# A minibinder against a Bacteriovorax cyclic nucleotide-binding domain

The binder covered a surface of strands, loops and a short stretch of helix on a cyclic nucleotide-binding domain protein from Bacteriovorax sp. Seq25_V. Aromatic and aliphatic side chains lay there among polar and charged ones, facing the second and third helices of the 66-residue minibinder.

Target sequence: MTFDIEDNTLHQLRERGEHITYTATSNLFYEGQIPVVAYLVISGNIHLTKNKKIKKTIGSGCLLGVKELLNNQPVNYSAVIMPGSDICFLSRSDFNEIIENEDDLSDKISQLLAI

Starting binder: NSMTAEEAAKIIEALIAEMGKKVTKETKKDVLKKLNDMLANVEITPEEQQELQELTDRLIEMIKSQ

The predicted pose of the binder on its target:
Amino acid sequence: MTFDIEDNTLHQLRERGEHITYTATSNLFYEGQIPVVAYLVISGNIHLTKNKKIKKTIGSGCLLGVKELLNNQPVNYSAVIMPGSDICFLSRSDFNEIIENEDDLSDKISQLLAI
Amino acid sequence: NSMTAEEAAKIIEALIAEMGKKVTKETKKDVLKKLNDMLANVEITPEEQQELQELTDRLIEMIKSQ
């Protein structure tokens, strides 16, 4: 499940995670995997695929795998990141810290998980 | 080529050991890239995923502490 997030929330989340730039096409995860991190797209493009067909292309401000990460559930799509993309990795511990702060960011993340 | 949970756990433990040495900004980026490459290739059961998740959380905490 993916979420488009607003710029202020994006800015706050990117400060919490670790960043990596992809220089080649790479798989972030495959359909059926339970994610061990979530991914926030800072810039670039990710292709969401099912049965080896592109179902959606996503870019900056999209958060991938957070519901599945926190609920220990498998993803139902694969994600392929295009070269030149910047991704922020967010762990379960990162989200637990955010939720414990009980601030506006915590409220927004909790609201996403309720969907 | 898929990777077993045992192989993945060994890779994460080696990355944790690498983070226990002298660490530069380039070391952190290299470790994160290796972690992601490994996670994209592992095929494991939901039970096995929990162990990898705990190891991954530990590694990321070490990266953040540097």
């Amino acid at each position: 499940m993916t979420f488009d997030i607003e710029d202020n929330t994006l800015h706050q989340l990117r400060e919490r995670g670790e960043h990596i730039t992809y220089t080649a096409t790479s798989n972030l995860f495959y359909e059926g995997q339970i994610p061990v991190v979530a991914y926030l797209v800072i810039s670039g493009n990710i292709h969401l695929t099912k049965n080896k067909k592109i179902k959606k292309t996503i870019g900056s401000g999209c958060l991938l795998g957070v519901k599945e990460l926190l609920n220990n559930q498998p993803v139902n799509y694969s994600a392929v990141i295009m070269p030149g993309s910047d991704i922020c990795f967010l762990s379960r511990s990162d989200f637990n810290e955010i939720i414990e702060n009980e601030d506006d960011l915590s409220d927004k993340i909790s609201q996403l998980l309720a969907i | 080529n898929s990777m077993t949970a045992e192989e993945a756990a060994k890779i994460i433990e080696a990355l944790i050991a690498e983070m226990g040495k002298k660490v530069t900004k380039e070391t952190k980026k290299d470790v994160l890239k290796k972690l992601n490459d490994m996670l994209a290739n592992v095929e494991i059961t939901p039970e096995e995923q929990q162990e990898l998740q705990e190891l991954t959380d530990r590694l990321i905490e070490m990266i953040k502490s540097q």

All structures and binding changes came from computational modelling of the interface, not from measurement. Each design made one mutation in the parent, the best binder up to that point.

## Methionine 62 to leucine

Against the parent, methionine 62 to leucine was predicted to leave binding about the same. Neither side chain made lasting contact with the target from this third-helix position.

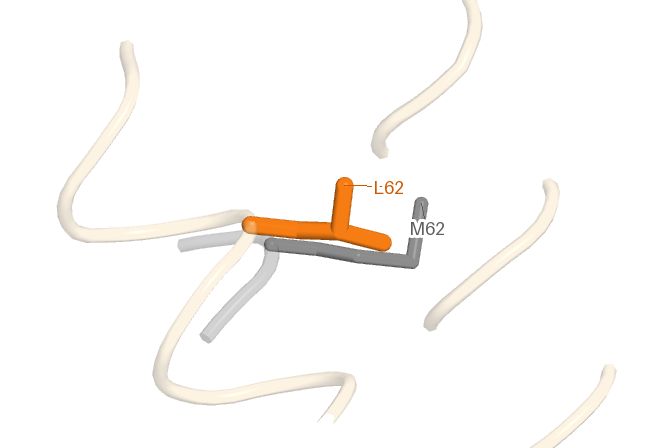
Methionine 62 to leucine, with the old side chain gray and the new one orange; target residues, blue in these close-ups, are too distant to be drawn. Here and below, any dashes link polar atoms that lie close in one sampled model; only those that persist from model to model count as bonds in the text.

## Lysine 28 to glutamine

With lysine 28 to glutamine, predicted engagement remained steady. Neither residue, on the second helix, touched the target consistently. The binder's Ile63 and Lys64 came away from target Glu18 at no evident cost.

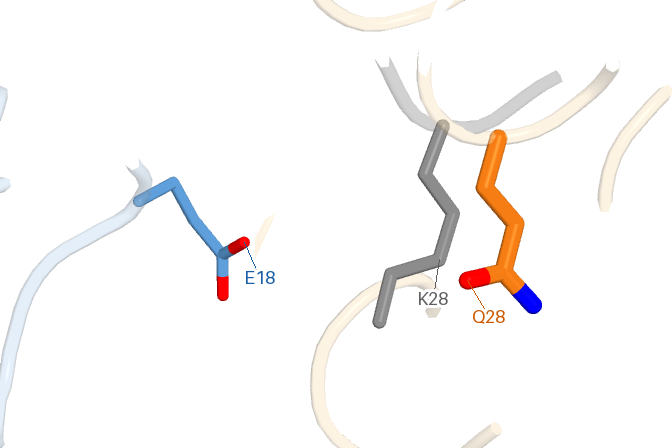
Lysine 28 to glutamine, with target Glu18.

## Alanine 40 to threonine

Alanine 40 to threonine left the modelled hold unchanged. The second-helix alanine had only grazed the target, and although the larger threonine rested against target Leu28, the contact brought no clear benefit.

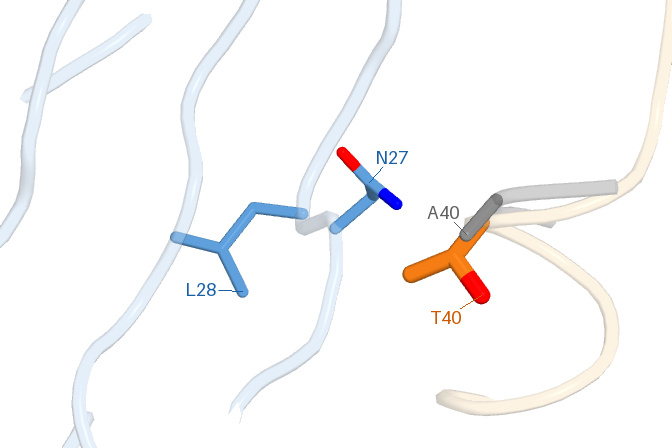
Alanine 40 to threonine, with target Asn27 and Leu28.

## Proline 46 to glutamate

In a word, the prediction for proline 46 to glutamate was neutral. Both residues lay against target Ile34 from the third helix, suggesting that this contact did not need the proline ring.

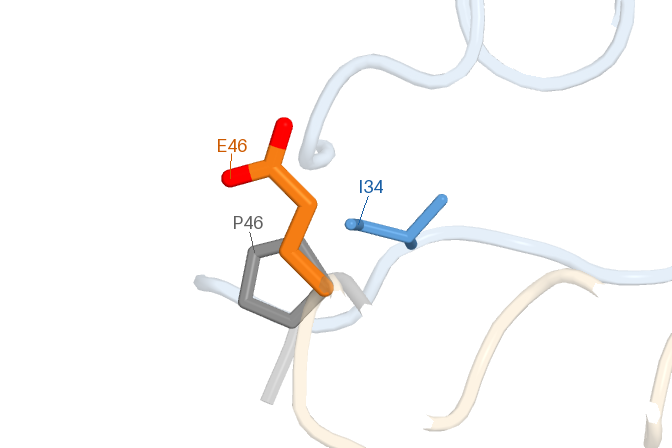
Proline 46 to glutamate, with target Ile34.

## Aspartate 57 to leucine

Aspartate 57 to leucine appeared to compromise predicted binding. The third-helix aspartate had brushed the target's Ser91, Arg92 and Ser93, a polar patch that plausibly suited a carboxylate better than a hydrocarbon. The mutant could not be placed reliably, so its contacts offered no test of that idea.

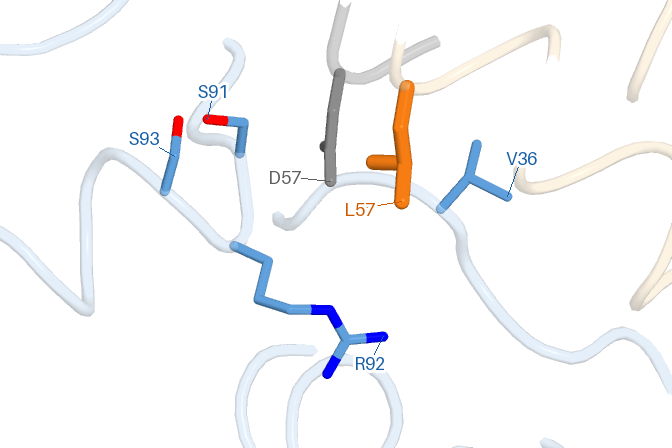
Aspartate 57 to leucine, with target Val36, Ser91, Arg92 and Ser93.

## Alanine 40 to serine

Alanine 40 to serine was predicted to bind much like the parent. Serine only skimmed target Gln33, while at target Glu18 a salt bridge from binder Lys28 replaced contact with binder Leu32. The starting sequence remained the parent.

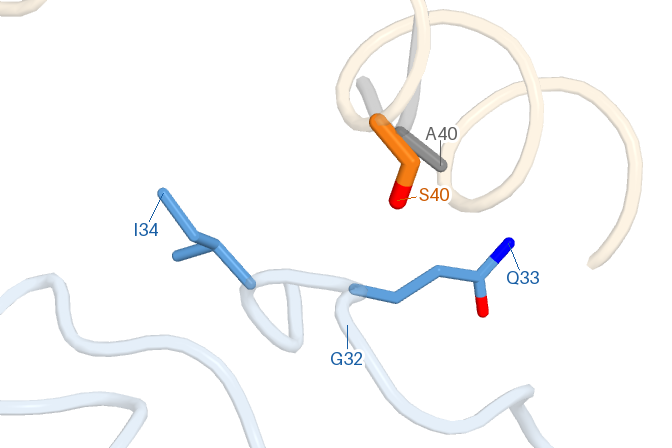
Alanine 40 to serine, with the old binder laid onto the new pose, and target Gly32, Gln33 and Ile34.

## Leucine 39 to methionine

With leucine 39 to methionine, predicted engagement intensified greatly, and this design became the parent. The second-helix residue kept its contact with target Val36 but lost a backbone hydrogen bond to target Gln33.

The pose also shifted. Binder Lys28 formed a salt bridge with target Glu18, and binder Lys29 settled against target Ile20 and Tyr22. The binder gave up contacts from Leu32 to target Glu18 and from Gln53 to target Val36, along with Asn36's hydrogen bond to target Tyr22. The flexible, unbranched methionine may have let the helix seat better as a whole, since its own contacts did not explain the gain.

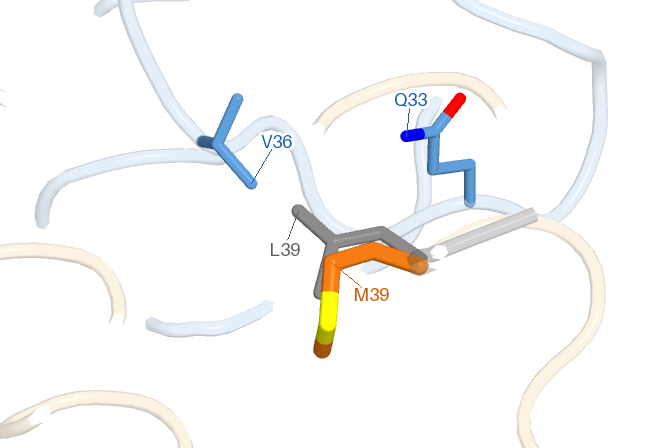
Leucine 39 to methionine, with the old binder laid onto the new pose, and target Gln33 and Val36.

## Lysine 64 to glutamate

Lysine 64 to glutamate loosened the modelled hold. Near the end of the third helix, lysine had lain against target Glu18 and Phe89 and formed a salt bridge with target Asp94. Glutamate hydrogen-bonded to target Ser91 but put a negative charge beside Asp94, probably turning attraction into repulsion. The pose moved, and binder Lys28 lost its salt bridge too.

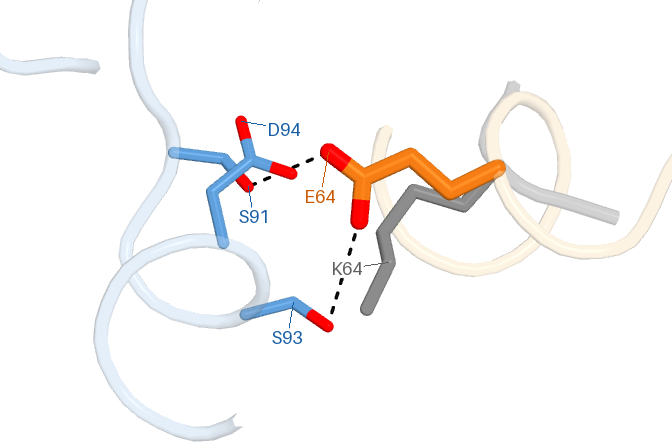
Lysine 64 to glutamate, with the old binder laid onto the new pose, and target Ser91, Ser93 and Asp94.

## Lysine 33 to arginine

The computed verdict on lysine 33 to arginine was much worse. The second-helix lysine had just reached target Ser26, while arginine grazed target Ile20, Thr21 and Tyr22. The pose shifted, separating binder Lys29 from target Tyr22 and binder Leu32 from target Val37. The bulkier guanidinium may have disturbed the seating, though such light contacts hardly explained so large a loss.

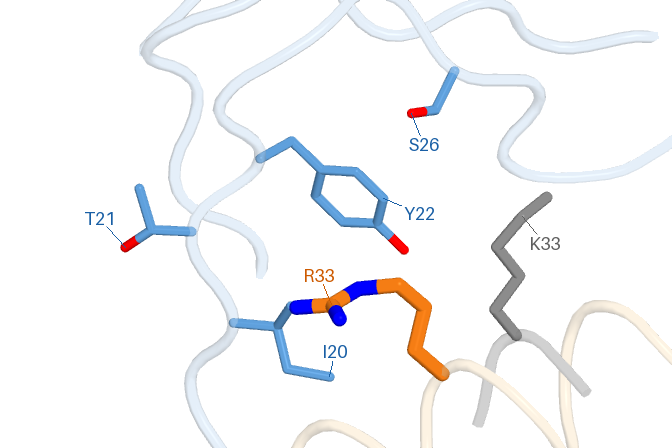
Lysine 33 to arginine, with target Ile20, Thr21, Tyr22 and Ser26.

## Lysine 64 to leucine

Lysine 64 to leucine appeared to weaken binding in the model. Leucine preserved contact with target Glu18 and Phe89 and added Ser91, but could not pair with target Asp94. Together with the glutamate result, this suggested that the position needed a positive charge as well as packing.

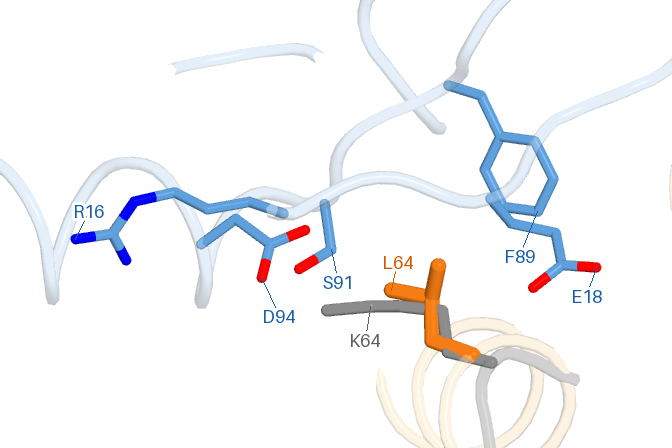
Lysine 64 to leucine, with target Arg16, Glu18, Phe89, Ser91 and Asp94.

## Glutamate 61 to aspartate

Against the parent, glutamate 61 to aspartate was predicted to make little difference. The shorter third-helix carboxylate kept the hydrogen bond to target Ser91 and added one to Ser93, so either length seemed able to serve these hydroxyls.

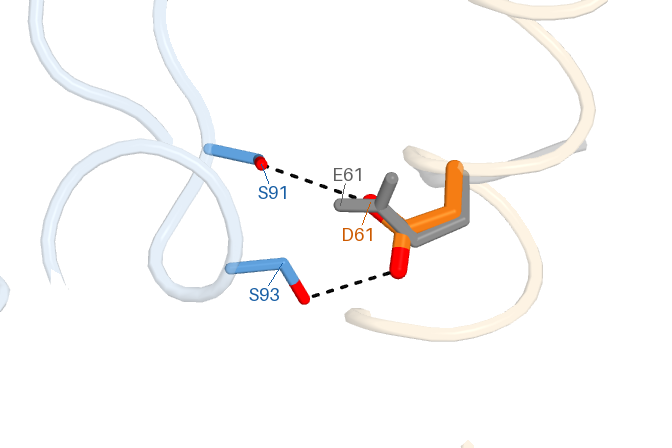
Glutamate 61 to aspartate, with target Ser91 and Ser93.

## Glutamine 53 to isoleucine

With glutamine 53 to isoleucine, expected engagement stayed level. The third-helix glutamine had hydrogen-bonded to target Asn72 and Arg92, whereas isoleucine simply leaned on Asn72. Elsewhere, binder Asn36 gained a hydrogen bond to target Tyr39, and binder Met39 moved from target Val36 to Gln33. Gains and losses apparently balanced.

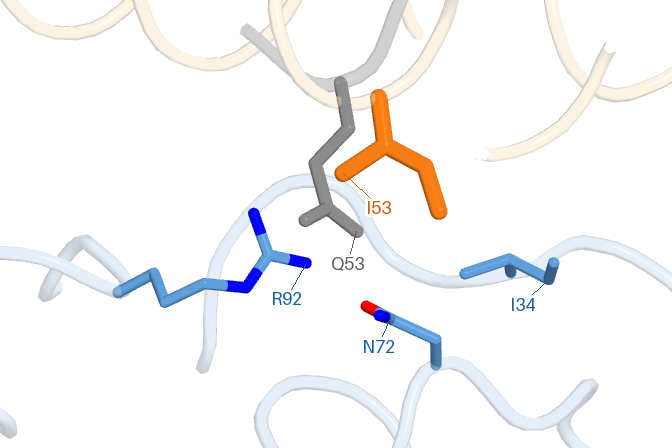
Glutamine 53 to isoleucine, with target Ile34, Asn72 and Arg92.

## Glutamate 61 to glycine

Glutamate 61 to glycine slackened the predicted hold. The hydrogen bond to target Ser91 disappeared, as did that between binder Gln53 and target Arg92. Since aspartate had been tolerated, losing the carboxylate was a likely cause, although glycine also tends to destabilize helices.

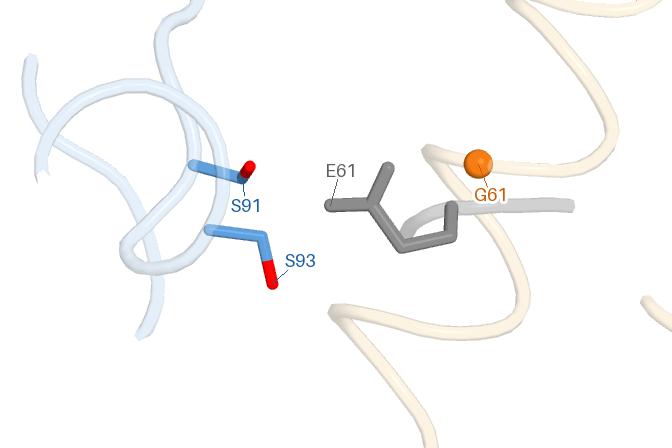
Glutamate 61 to glycine, with target Ser91 and Ser93.

## Aspartate 37 to lysine

For aspartate 37 to lysine, the prediction was worse. The second-helix aspartate had rested against target Tyr30 and hydrogen-bonded to it, while lysine scarcely met it. Binder Leu32 also lost target Val37. A long, positive side chain may have been a poor fit here.

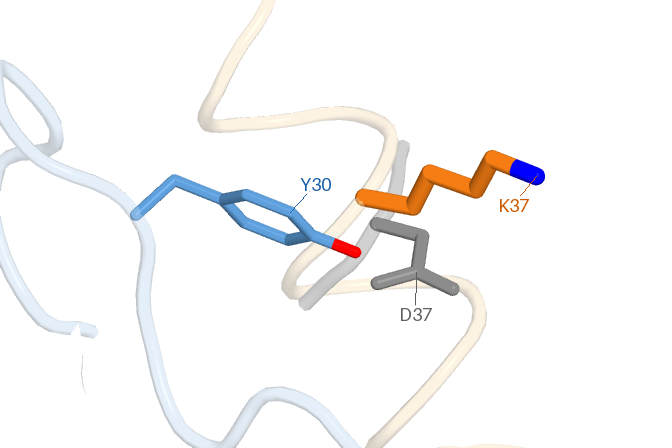
Aspartate 37 to lysine, with target Tyr30.

## Leucine 32 to phenylalanine

Leucine 32 to phenylalanine appeared to damage predicted binding severely. From the second helix, leucine had nestled against the target's Val37, Tyr39 and Phe89. Phenylalanine kept these and reached Ile20, but binder Lys29 lost target Tyr22, binder Asn36 lost its backbone hydrogen bond to target Gln33, and binder Asp37 lost its packing with target Tyr30. The ring was probably too bulky for the neighboring residues to seat properly.

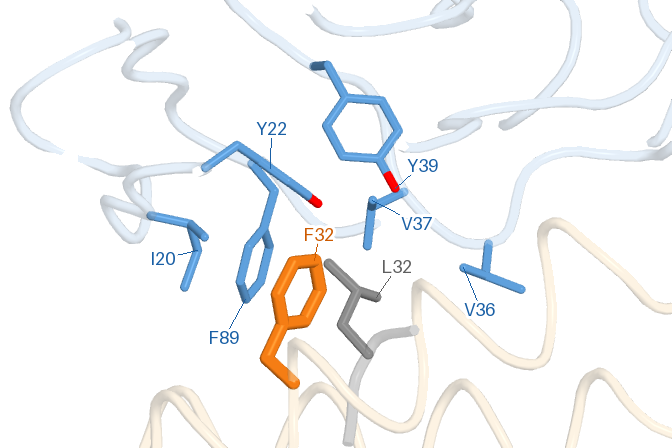
Leucine 32 to phenylalanine, with target Ile20, Tyr22, Val36, Val37, Tyr39 and Phe89.

## Glutamine 53 to leucine

Glutamine 53 to leucine was predicted to give a better binder, and it became the parent, carrying Met39 forward. Leucine traded the hydrogen bonds to target Asn72 and Arg92 for packing against Asn72 and Ile34. Binder Asn36 and Met39 rearranged as they had with isoleucine, and binder Lys29 gained a hydrogen bond to the backbone of target Thr21. Isoleucine had not engaged Ile34, so leucine's branch, farther from the backbone, may have supplied the useful hydrophobic reach.

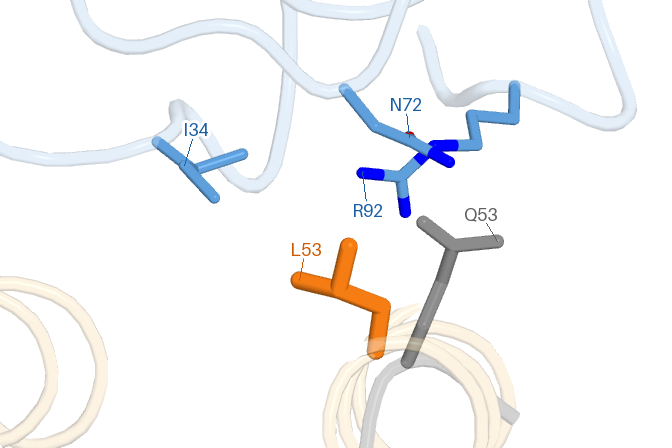
Glutamine 53 to leucine, with target Ile34, Asn72 and Arg92.

## Aspartate 37 to threonine

With aspartate 37 to threonine, modelled engagement held steady. Threonine lost the hydrogen bond to target Tyr30 and only brushed the residue. That bond therefore looked dispensable, at least in this parent, and lysine's earlier penalty more likely reflected its length or charge.

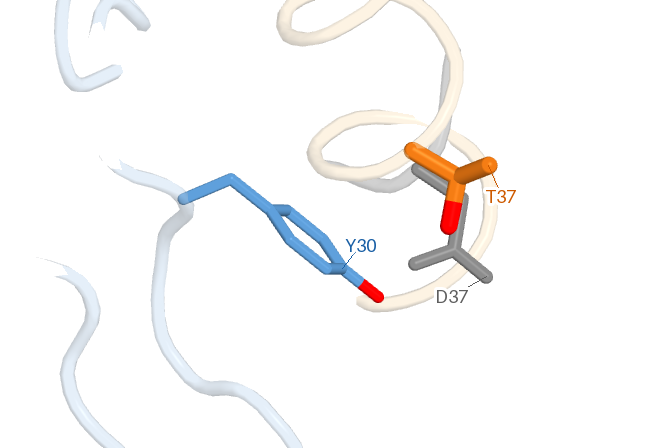
Aspartate 37 to threonine, with target Tyr30.

## Lysine 64 to leucine, alongside Leu53

In the new parent, lysine 64 to leucine loosened the predicted hold. Leucine touched target Glu18 and Ser91 but gave up the Asp94 salt bridge, the Ser91 hydrogen bond and contact with Phe89. Binder Asp57 also lost its packing against target Arg92. Every replacement tried here had removed the Asp94 pairing, strengthening the case for a positive charge.

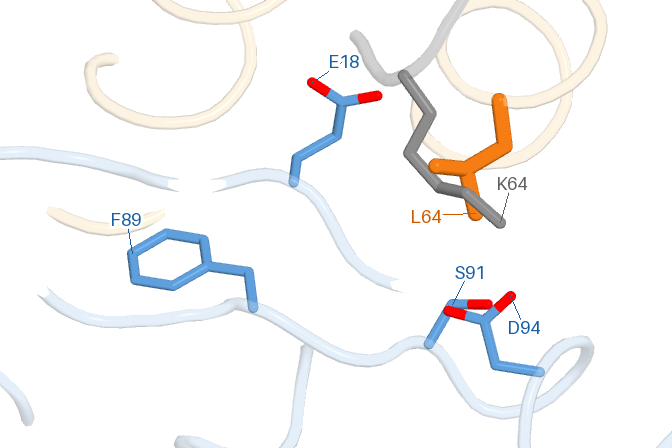
Lysine 64 to leucine, with target Glu18, Phe89, Ser91 and Asp94.

## Lysine 29 to serine

Lysine 29 to serine came out, in a word, worse in the model. The second-helix lysine had stretched across target Ile20 and Tyr22 and hydrogen-bonded to the Thr21 backbone. Serine, apparently too short for either job, only grazed Ile20. The pose shifted, breaking binder Lys28's salt bridge and drawing binder Leu32 off target Tyr39 and Phe89.

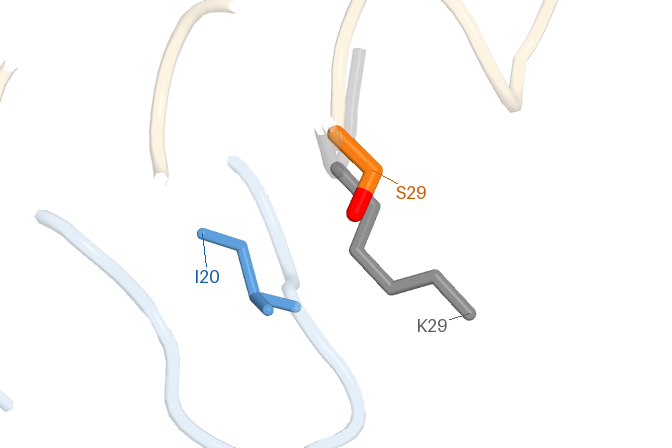
Lysine 29 to serine, with the old binder laid onto the new pose, and target Ile20.

## The final binder

The best design carried leucine 39 to methionine and glutamine 53 to leucine. It was predicted to bind far better than the start, with a confidently modelled interface.

Final binder: NSMTAEEAAKIIEALIAEMGKKVTKETKKDVLKKLNDMMANVEITPEEQQELLELTDRLIEMIKSQ

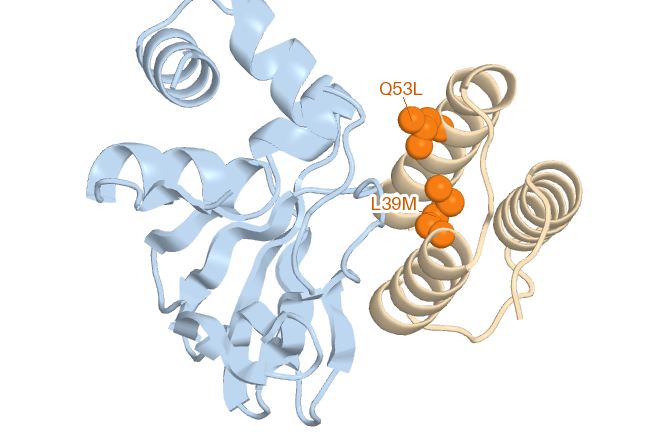
The final complex, with the target pale blue, the binder pale orange and the side chains that differ from the start as orange spheres.

## What this target wants

The predictions favored well-fitted, nonaromatic hydrophobic side chains on the binder: leucine at 32 against target Val37, Tyr39 and Phe89, methionine at 39 beside target Gln33, and leucine at 53 reaching target Ile34. They also favored lysine at 29, spanning target Ile20 and Tyr22, and at 64, pairing with target Asp94. Either carboxylate served at 61 near target Ser91, and aspartate at 57 formed a salt bridge with target Arg92 in the final model. Binder Asn36 hydrogen-bonded to target Leu28, Gln33 and Tyr39, but was never varied.

Binder positions 28, 40, 46 and 62 tolerated the substitutions tried, though only in the starting design, before Lys28 had paired with target Glu18. The predictions argued most strongly against phenylalanine at 32 and arginine at 33. They also disfavored serine at 29, lysine at 37, leucine at 57, glycine at 61 and loss of the positive charge at 64.